# How a Small Helical Binder Meets a MarR-Type Domain

The target is the HTH marR-type domain-containing protein from Dehalococcoidia.

Target sequence: MNKTELIQKAVSFQKEINRLIMGYRTEKWLALNITITQLKSLIYIYNKGKASFKDLAGALNVSPPVVTGIVDRLTSQDIIKRIGSTDDRRIQWLTITEKGKKLLNDIRQDSSEEMVKMLEVLSEEDIAALVQGFSALMKNAENSIKGGERLAIATNNRHS

Starting binder sequence: DDDDDDDSEEDKEELSEVLFQAQEAFDDVLVESKKKKLSKKVVMQEAEKVASRYEKYGNKKFKSKKLRTAVENFLVMKLFEVDEYLNQ

Predicted complex (target, then binder):
């Protein structure tokens, strides 16, 4: 096999590995049993650390009854919880639970977890060969491309 | 209800391919944004166009509400991740 054929195989295998990783992740998306609006609400509460019903209604541009339905649904699943304010007992804050954090982390997990699982079934000899190849690639990318510390992540068709 | 065998292995494979293609399209937006030095606002607008395109494609391609919802939730999460990336 000539060098051009080896390069074509390496690129093809990278793409196929990425497809396999997405296949594993697809099961998590199918198992996610919440609506789009519920997911947006969870993300908002996660980003804020805590949020009021009014904050959430404003962020989603929906009426108070709609927010109540979302909150009741997410609370019933133990994904968020209500906590009382020490400053004003009429105010209830919404915060993400540990179950809610796990749900978000499971669906946003990067390729490294699945890649680790794939690598764990290889022989030490094959893992060492992969490390050697990646090391050579990293050394040459650093020498050849200034300011390109992000190149291996973002740019695989940058010519012309 | 018919949740025993709603989603064939073929449907799951098609979903996986749609999600993979969508992910590549989001990655392309980020790559182009650096090449053209696009503002964060413009990058988010382009990412939202990708999300809209794949939402429509998923709605046409998948009869199952479960599969369509999986596409939509994936797209919401990708938009969040793009926004998060641009703010670091």
């Amino acid at each position: 096999m000539n060098k051009t054929e080896l390069i074509q195989k390496a690129v093809s295998f990278q793409k196929e590995i990425n497809r396999l990783i997405m296949g594993y992740r697809t099961e998590k998306w199918l198992a996610l049993n919440i609506t789009i609006t519920q997911l947006k609400s969870l993300i908002y509460i996660y980003n804020k650390g805590k949020a009021s019903f009014k904050d959430l209604a404003g962020a989603l541009n929906v009426s108070p009854p709609v927010v109540t339905g979302i909150v009741d649904r997410l609370t019933s699943q133990d994904i968020i919880k209500r906590i009382g304010s020490t400053d004003d007992r009429r105010i209830q804050w919404l915060t993400i639970t540990e179950k809610g954090k796990k749900l978000l982390n499971d669906i946003r997990q990067d390729s490294s977890e699945e890649m680790v699982k794939m690598l764990e079934v290889l022989s030490e000899e094959d893992i060492a060969a992969l490390v050697q190849g990646f090391s050579a690639l990293m050394k040459n990318a650093e020498n050849s491309i200034k300011g390109g510390e992000r190149l291996a992540i973002a740019t695989n068709n940058r010519h012309s | 209800d018919d949740d025993d065998d709603d989603d064939s292995e073929e449907d799951k494979e098609e979903l996986s391919e749609v999600l993979f293609q969508a992910q590549e399209a989001f990655d392309d937006v980020l790559v182009e944004s650096k090449k053209k030095k696009l503002s964060k606002k413009v990058v988010m607008q382009e990412a939202e166009k990708v999300a809209s395109r794949y939402e429509k494609y998923g709605n046409k391609k998948f009869k199952s509400k479960k599969l369509r919802t999986a596409v939509e939730n994936f797209l919401v999460m990708k938009l969040f991740e793009v926004d998060e990336y641009l703010n670091q």

All structures here are computed, and designs are ranked by predicted interface scores, not by measured affinities.

## The third helix beside W29 to L39

The first design changes N to K at position 73, in the binder's third helix. It scores above the starting design and becomes the current lead. The binder's N73 sits against target W29, L32 and L39, and its side chain hydrogen-bonds to the backbone of I34. K73 keeps all of these, adds contact with T35 and I36, and also hydrogen-bonds to the backbone of L32. A likely reason is reach: lysine's longer chain can touch more of this stretch while its charged end still finds polar partners.

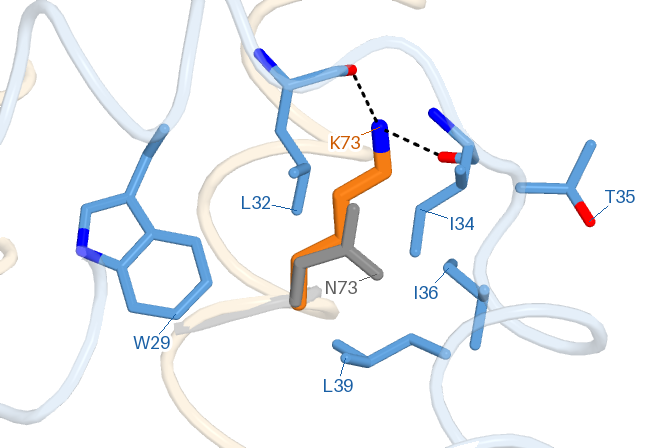
Close-up of N to K at position 73, with the old side chain in gray, the new one in orange and target residues W29, L32, I34, T35, I36 and L39 in blue. Only one of the repeated predictions is pictured each time, with dashes for its possible hydrogen bonds; the text follows the consensus of the predictions, so the two can differ.

## The first helix beside T26 and L30

The next design changes L to D at position 15, in the binder's first helix. The modelled interface deteriorates badly, so K73 alone is carried forward. L15 lies against target T26 and L30; D15 only grazes T26. Nearby, binder K12 loses L30 and binder L19 loses W29. The probable problem is the negative charge, which is poorly suited to a spot beside greasy L30.

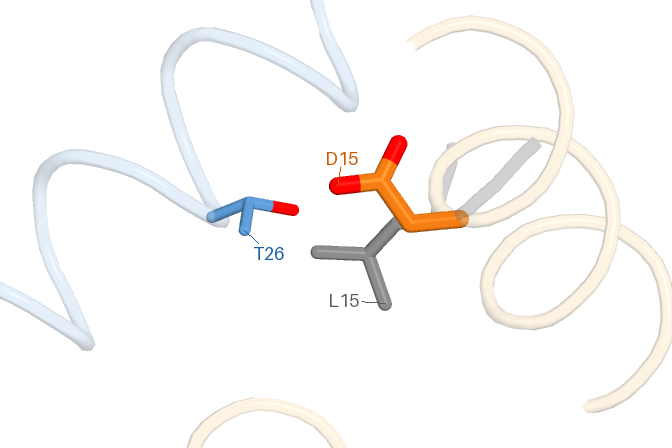
Close-up of L to D at position 15, with the old binder laid onto the new pose and target residue T26 drawn.

## Both helices across the site

Three changes come together in the following design: E to R at position 24, K to R at position 73 and K to P at position 78. It comes out behind the current lead, which stays. R73 still hydrogen-bonds to the backbone of target L32 and I34, and adds W29, but loses its contact with T35 and L39. E24 had only a light touch on target K15, and R24 has no lasting contact; position 78 touches nothing either way. Proline tends to disturb a helix, which may contribute, but the three changes cannot be separated.

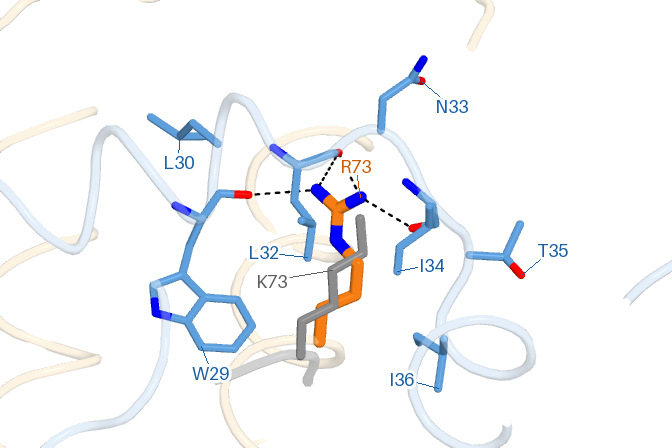
Close-up of K to R at position 73, with target residues W29, L30, L32, N33, I34, T35 and I36.

Another triple follows: F to Y at position 20, Q to R at position 23 and E to I at position 84. This design also scores below the current lead, and none of it is kept. On the first helix, F20 rests on target K15, N18, R19 and M22, whereas Y20 holds only N18. R23 stays against M22, as Q23 did. On the third helix, E84 gives up a salt bridge with target R108, and I84 merely brushes that residue. Swapping an acid for a greasy side chain beside a positive arginine is a plausible cost, though no single change can be blamed.

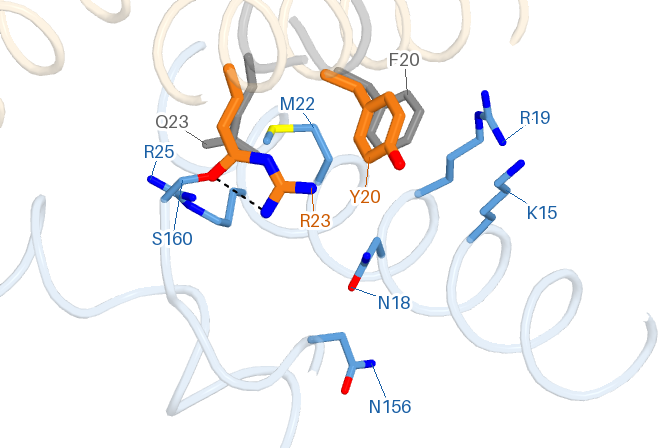
Close-up of F to Y at position 20 and Q to R at position 23, with target residues K15, N18, R19, M22, R25, N156 and S160.

## Around M22 and R108

Now position 23 is changed by itself, from Q to D. The prediction barely moves, and the lead stays as it was. Q23, on the first helix, lies against target M22; D23 has only slight contact with M22 and Q109. This suggests that the contact from position 23 carries little weight in the prediction.

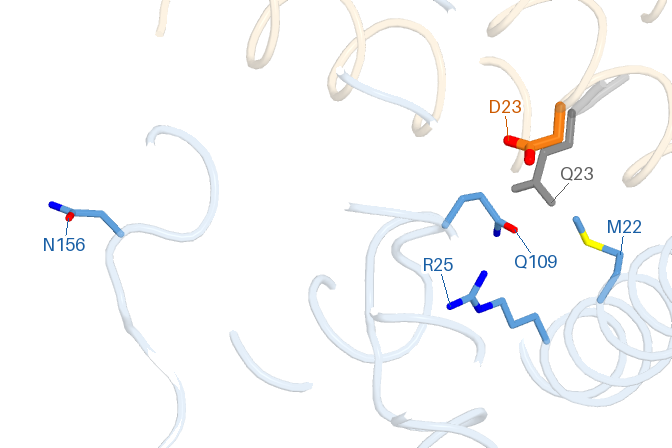
Close-up of Q to D at position 23, with target residues M22, R25, Q109 and N156.

On the third helix, E goes to Q at position 81. The score is again about level with the lead, which is retained. E81 sits against target R108, and Q81 instead hydrogen-bonds to that residue's backbone. Glutamine is neutral but still polar, so one modest interaction may simply be replacing another.

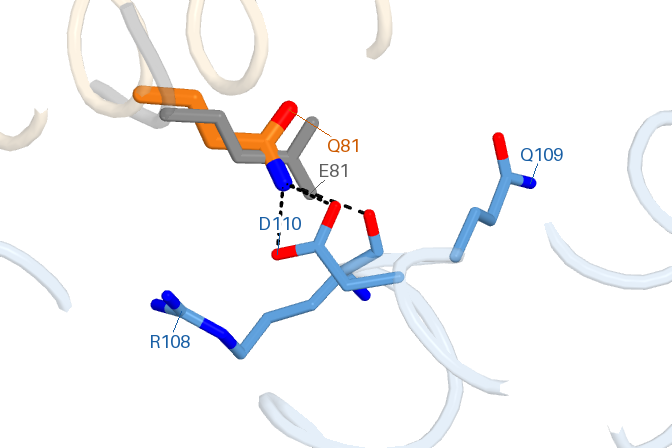
Close-up of E to Q at position 81, with target residues R108, Q109 and D110.

## The first helix around G23 and T26

Position 16 goes from S to A. There is no real difference in the prediction, and S16 stays in the lead. The serine side chain hydrogen-bonds to the backbone of target G23 and rests on T26. Alanine cannot make that hydrogen bond and touches M22, G23 and T26 only lightly. The bond therefore appears to add little here.

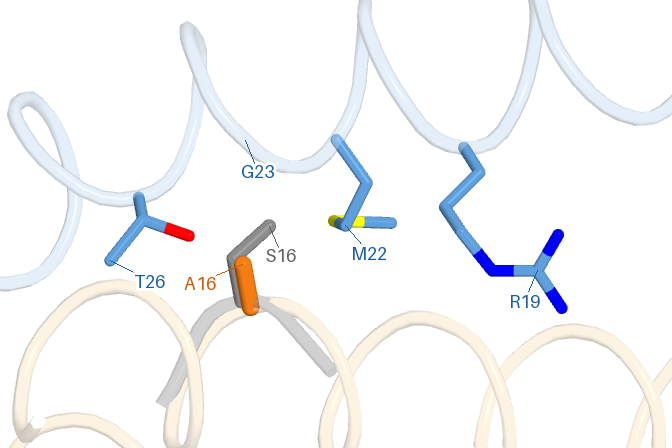
Close-up of S to A at position 16, with target residues R19, M22, G23 and T26.

The same position returns in a design with S to D at position 16, L to V at position 19 and K to Q at position 78. It falls far below the current lead and is dropped. D16 hydrogen-bonds to target T26 but no longer to the backbone of G23. V19 keeps M22 and W29 and gains T26. Elsewhere, binder F20 loses M22, while A70 and M77 both lose W29. The new charge at position 16 may upset the fit, but the contacts do not show which change is responsible.

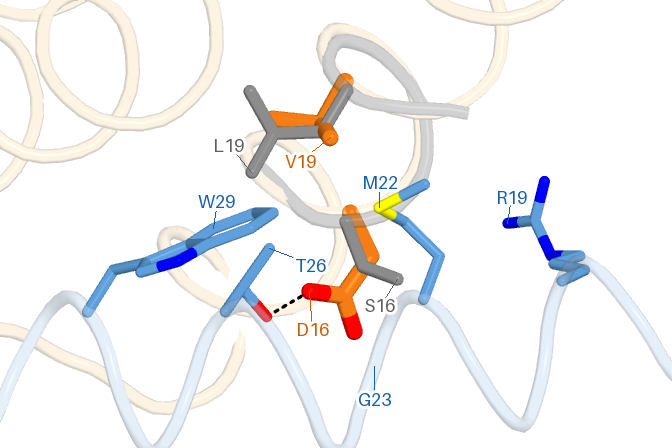
Close-up of L to V at position 19 and S to D at position 16, with target residues R19, M22, G23, T26 and W29.

The next design combines L to M at position 15, T to I at position 69 and E to G at position 81. It comes out behind in the prediction, and the lead is unchanged. M15 holds target T26 and L30 just as L15 did. On the third helix, I69 has a weaker hold on I36 than T69, and G81 loses contact with R108. Glycine makes a helix more flexible, which is one possible cause among the three changes.

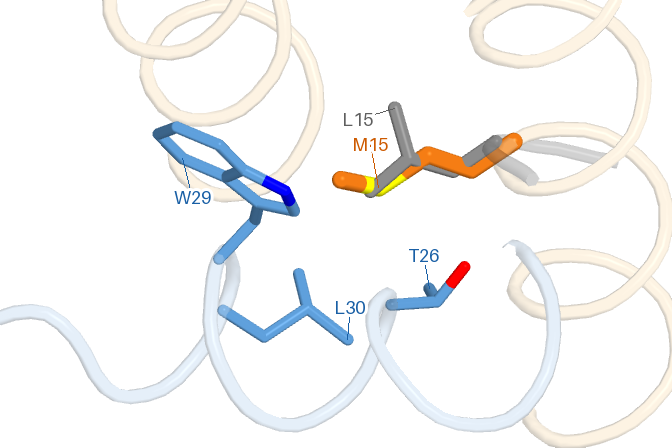
Close-up of L to M at position 15, with target residues T26, W29 and L30.

## The third helix between W29 and I107

Here the changes are L to T at position 15, D to N at position 27 and M to F at position 77. The modelled interface improves, and all three join K73 in the current lead. T15 keeps target T26 but gives up L30, which binder A70 now touches. Position 27, near the end of the first helix, has only faint contact with the target's tail before and after. F77 occupies the same place as M77, against W29, L104, I107 and R108. An aromatic ring probably suits this largely greasy pocket, yet the gain belongs to the set, not to any one member.

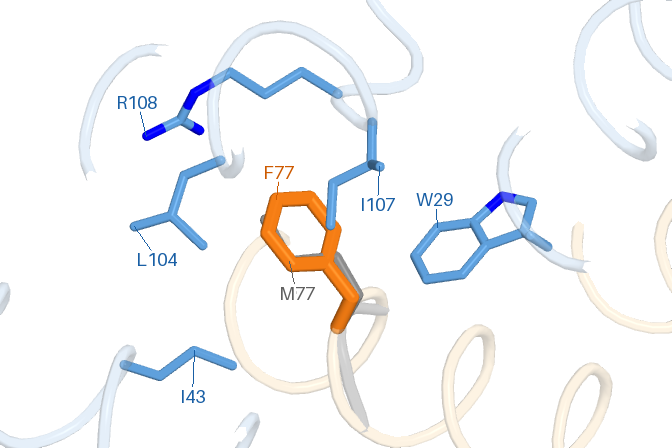
Close-up of M to F at position 77, with target residues W29, I43, L104, I107 and R108.

One turn of the helix away, V becomes I at position 76. The result is a near tie, so V76 stays. V76 rests on target L39 and K40; I76 keeps K40 and trades L39 for I36. Both side chains are greasy and branched, which may be why the swap matters so little.

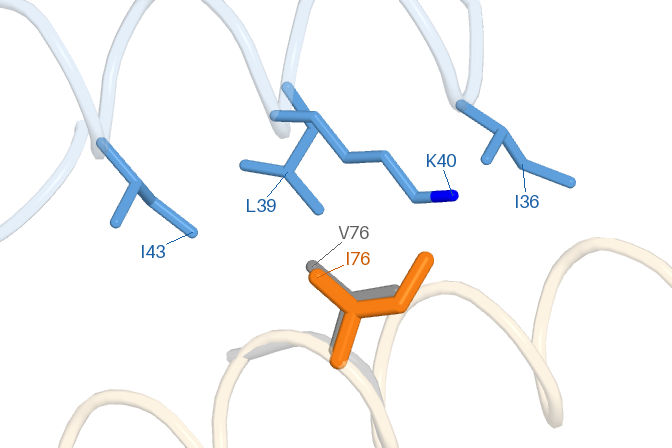
Close-up of V to I at position 76, with target residues I36, L39, K40 and I43.

## The outer edges

Three outlying positions change together: K to V at 34, K to Q at 78 and E to M at 81. The design scores level with the current lead, which is kept. V34 loses a salt bridge with target E149, and M81 loses a hydrogen bond to the backbone of Q109. Position 78 goes from faint contact with Q109 to none. These polar links may count for little in the prediction, although a loss and a gain could also be cancelling out.

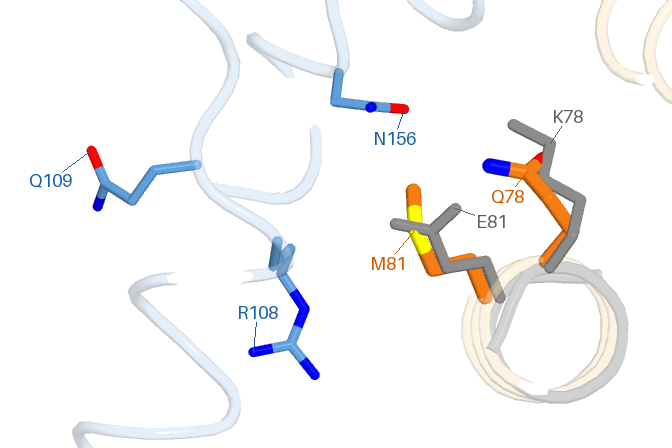
Close-up of E to M at position 81 and K to Q at position 78, with target residues R108, Q109 and N156.

Position 27 is then changed alone, from N to A. The prediction hardly shifts, and N27 remains. N27 only skims target N157, and A27 only skims A154 and N156. Neither side chain has a firm partner, so a flat result is unsurprising.

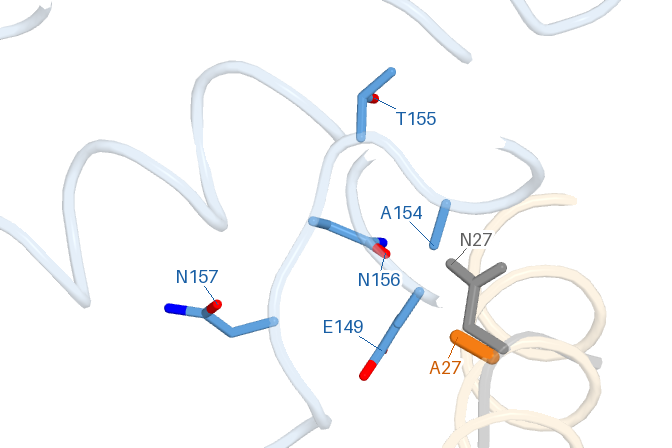
Close-up of N to A at position 27, with target residues E149, A154, T155, N156 and N157.

The following design has Q to N at position 23, T to D at position 69 and Y to F at position 85. It is about even with the lead and is not adopted. N23 still meets target M22, D69 still meets I36, and position 85 has no lasting contact in either version. With the contacts preserved, little change would be expected.

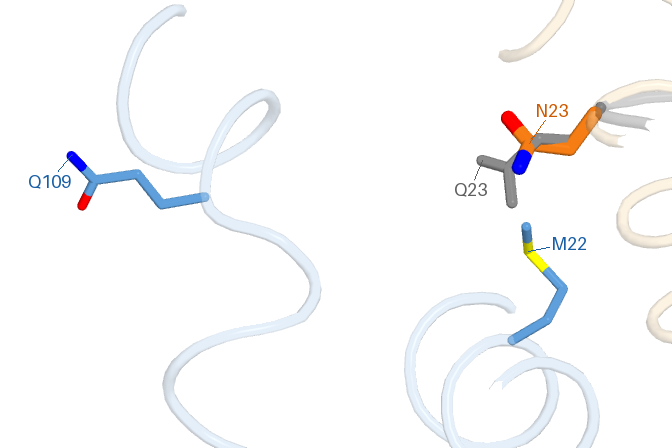
Close-up of Q to N at position 23, from the design that also changes positions 69 and 85, with target residues M22 and Q109.

Q to N at position 23 is also modelled alone. Again the score is essentially the same, and Q23 stays. Asparagine is a shorter relative of glutamine with the same polar group, and it keeps the contact with target M22.

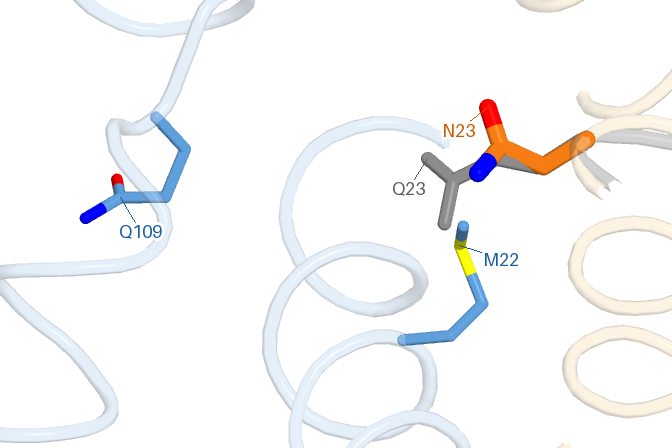
Close-up of Q to N at position 23 as a single change, with target residues M22 and Q109.

Another set pairs S to T at position 8 and V to A at position 31 with E to M at position 81. It neither gains nor loses noticeably, and the lead stands. Positions 8 and 31 touch no target residue before or after. M81 swaps the hydrogen bond to the backbone of Q109 for a glancing contact with R108, so that bond again seems dispensable in the prediction.

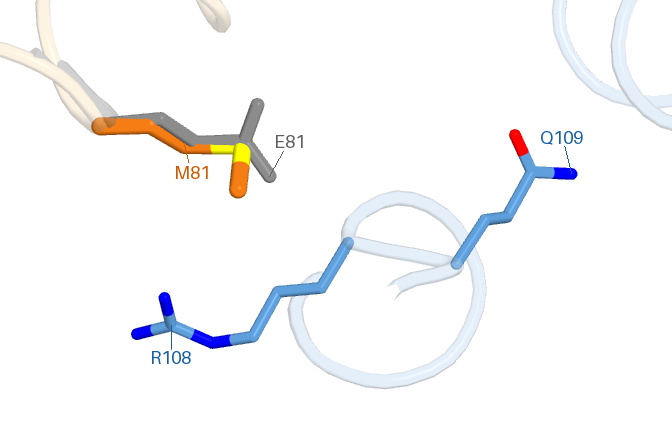
Close-up of E to M at position 81, with target residues R108 and Q109.

## The centre of both helices

This design makes Q to I at position 23, A to P at position 70 and F to V at position 77. It lands far below the current lead and is rejected. I23 still meets target M22, and P70 still meets W29 and L30. V77 keeps W29, I107 and R108, but exchanges L104 for L39. Binder L19 also loses W29. Proline fits poorly in the middle of a helix, a likely contributor, though the smaller side chain at position 77 may matter too.

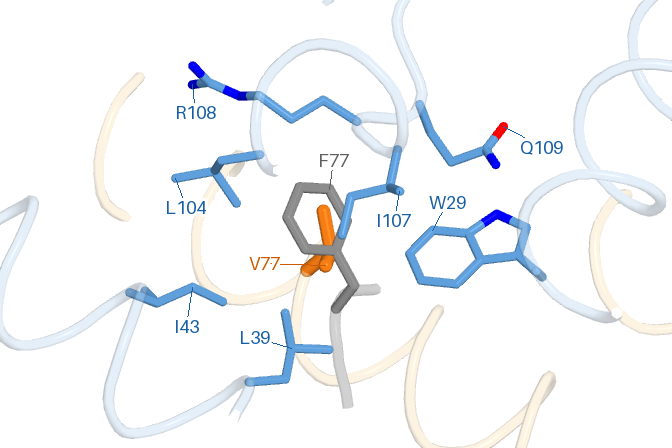
Close-up of F to V at position 77, with target residues W29, L39, I43, L104, I107, R108 and Q109.

## The best design and its lessons

The overall best design carries K73, T15, N27 and F77, and scores above the start in the prediction.

Final binder sequence: DDDDDDDSEEDKEETSEVLFQAQEAFNDVLVESKKKKLSKKVVMQEAEKVASRYEKYGNKKFKSKKLRTAVEKFLVFKLFEVDEYLNQ

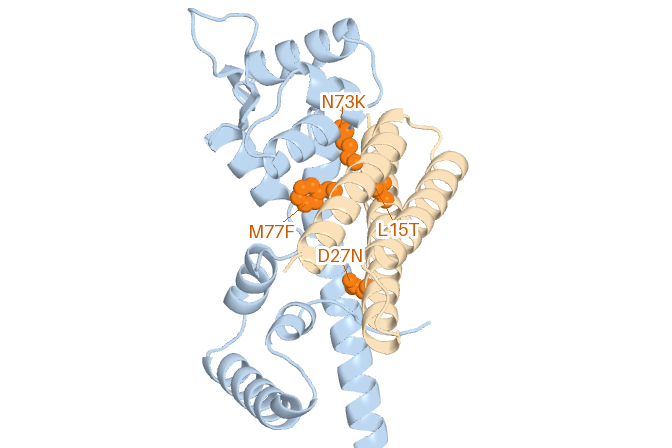
The whole final complex, with the target in pale blue, the binder in pale orange and the side chains that differ from the start as orange spheres.

The predictions favor a binder that lays two helices along this target. On the third helix, position 73 favors a long, positively charged lysine that can lie along W29 to L39 and reach the backbone of L32 and I34. Arginine keeps those bonds, but was only modelled within a weaker set. Position 77 favors a large greasy side chain against W29, L104 and I107; phenylalanine appears in the best design, and valine in a much weaker one, each alongside other changes.

On the first helix, position 15 should avoid a negative charge, the clearest single-change lesson here. Threonine is accepted there as part of the best set. Keeping F20 against K15 to M22, and E84 paired with R108, is sensible but unproven, since both were altered together. Proline within the third helix is best avoided, with the same caution.

Positions 16, 23, 27, 76 and 81 each tolerate at least one substitution with little predicted effect, so they offer room to adjust other properties. That freedom has limits: aspartate at 16, isoleucine at 23 and glycine at 81 all appear in sets that score lower.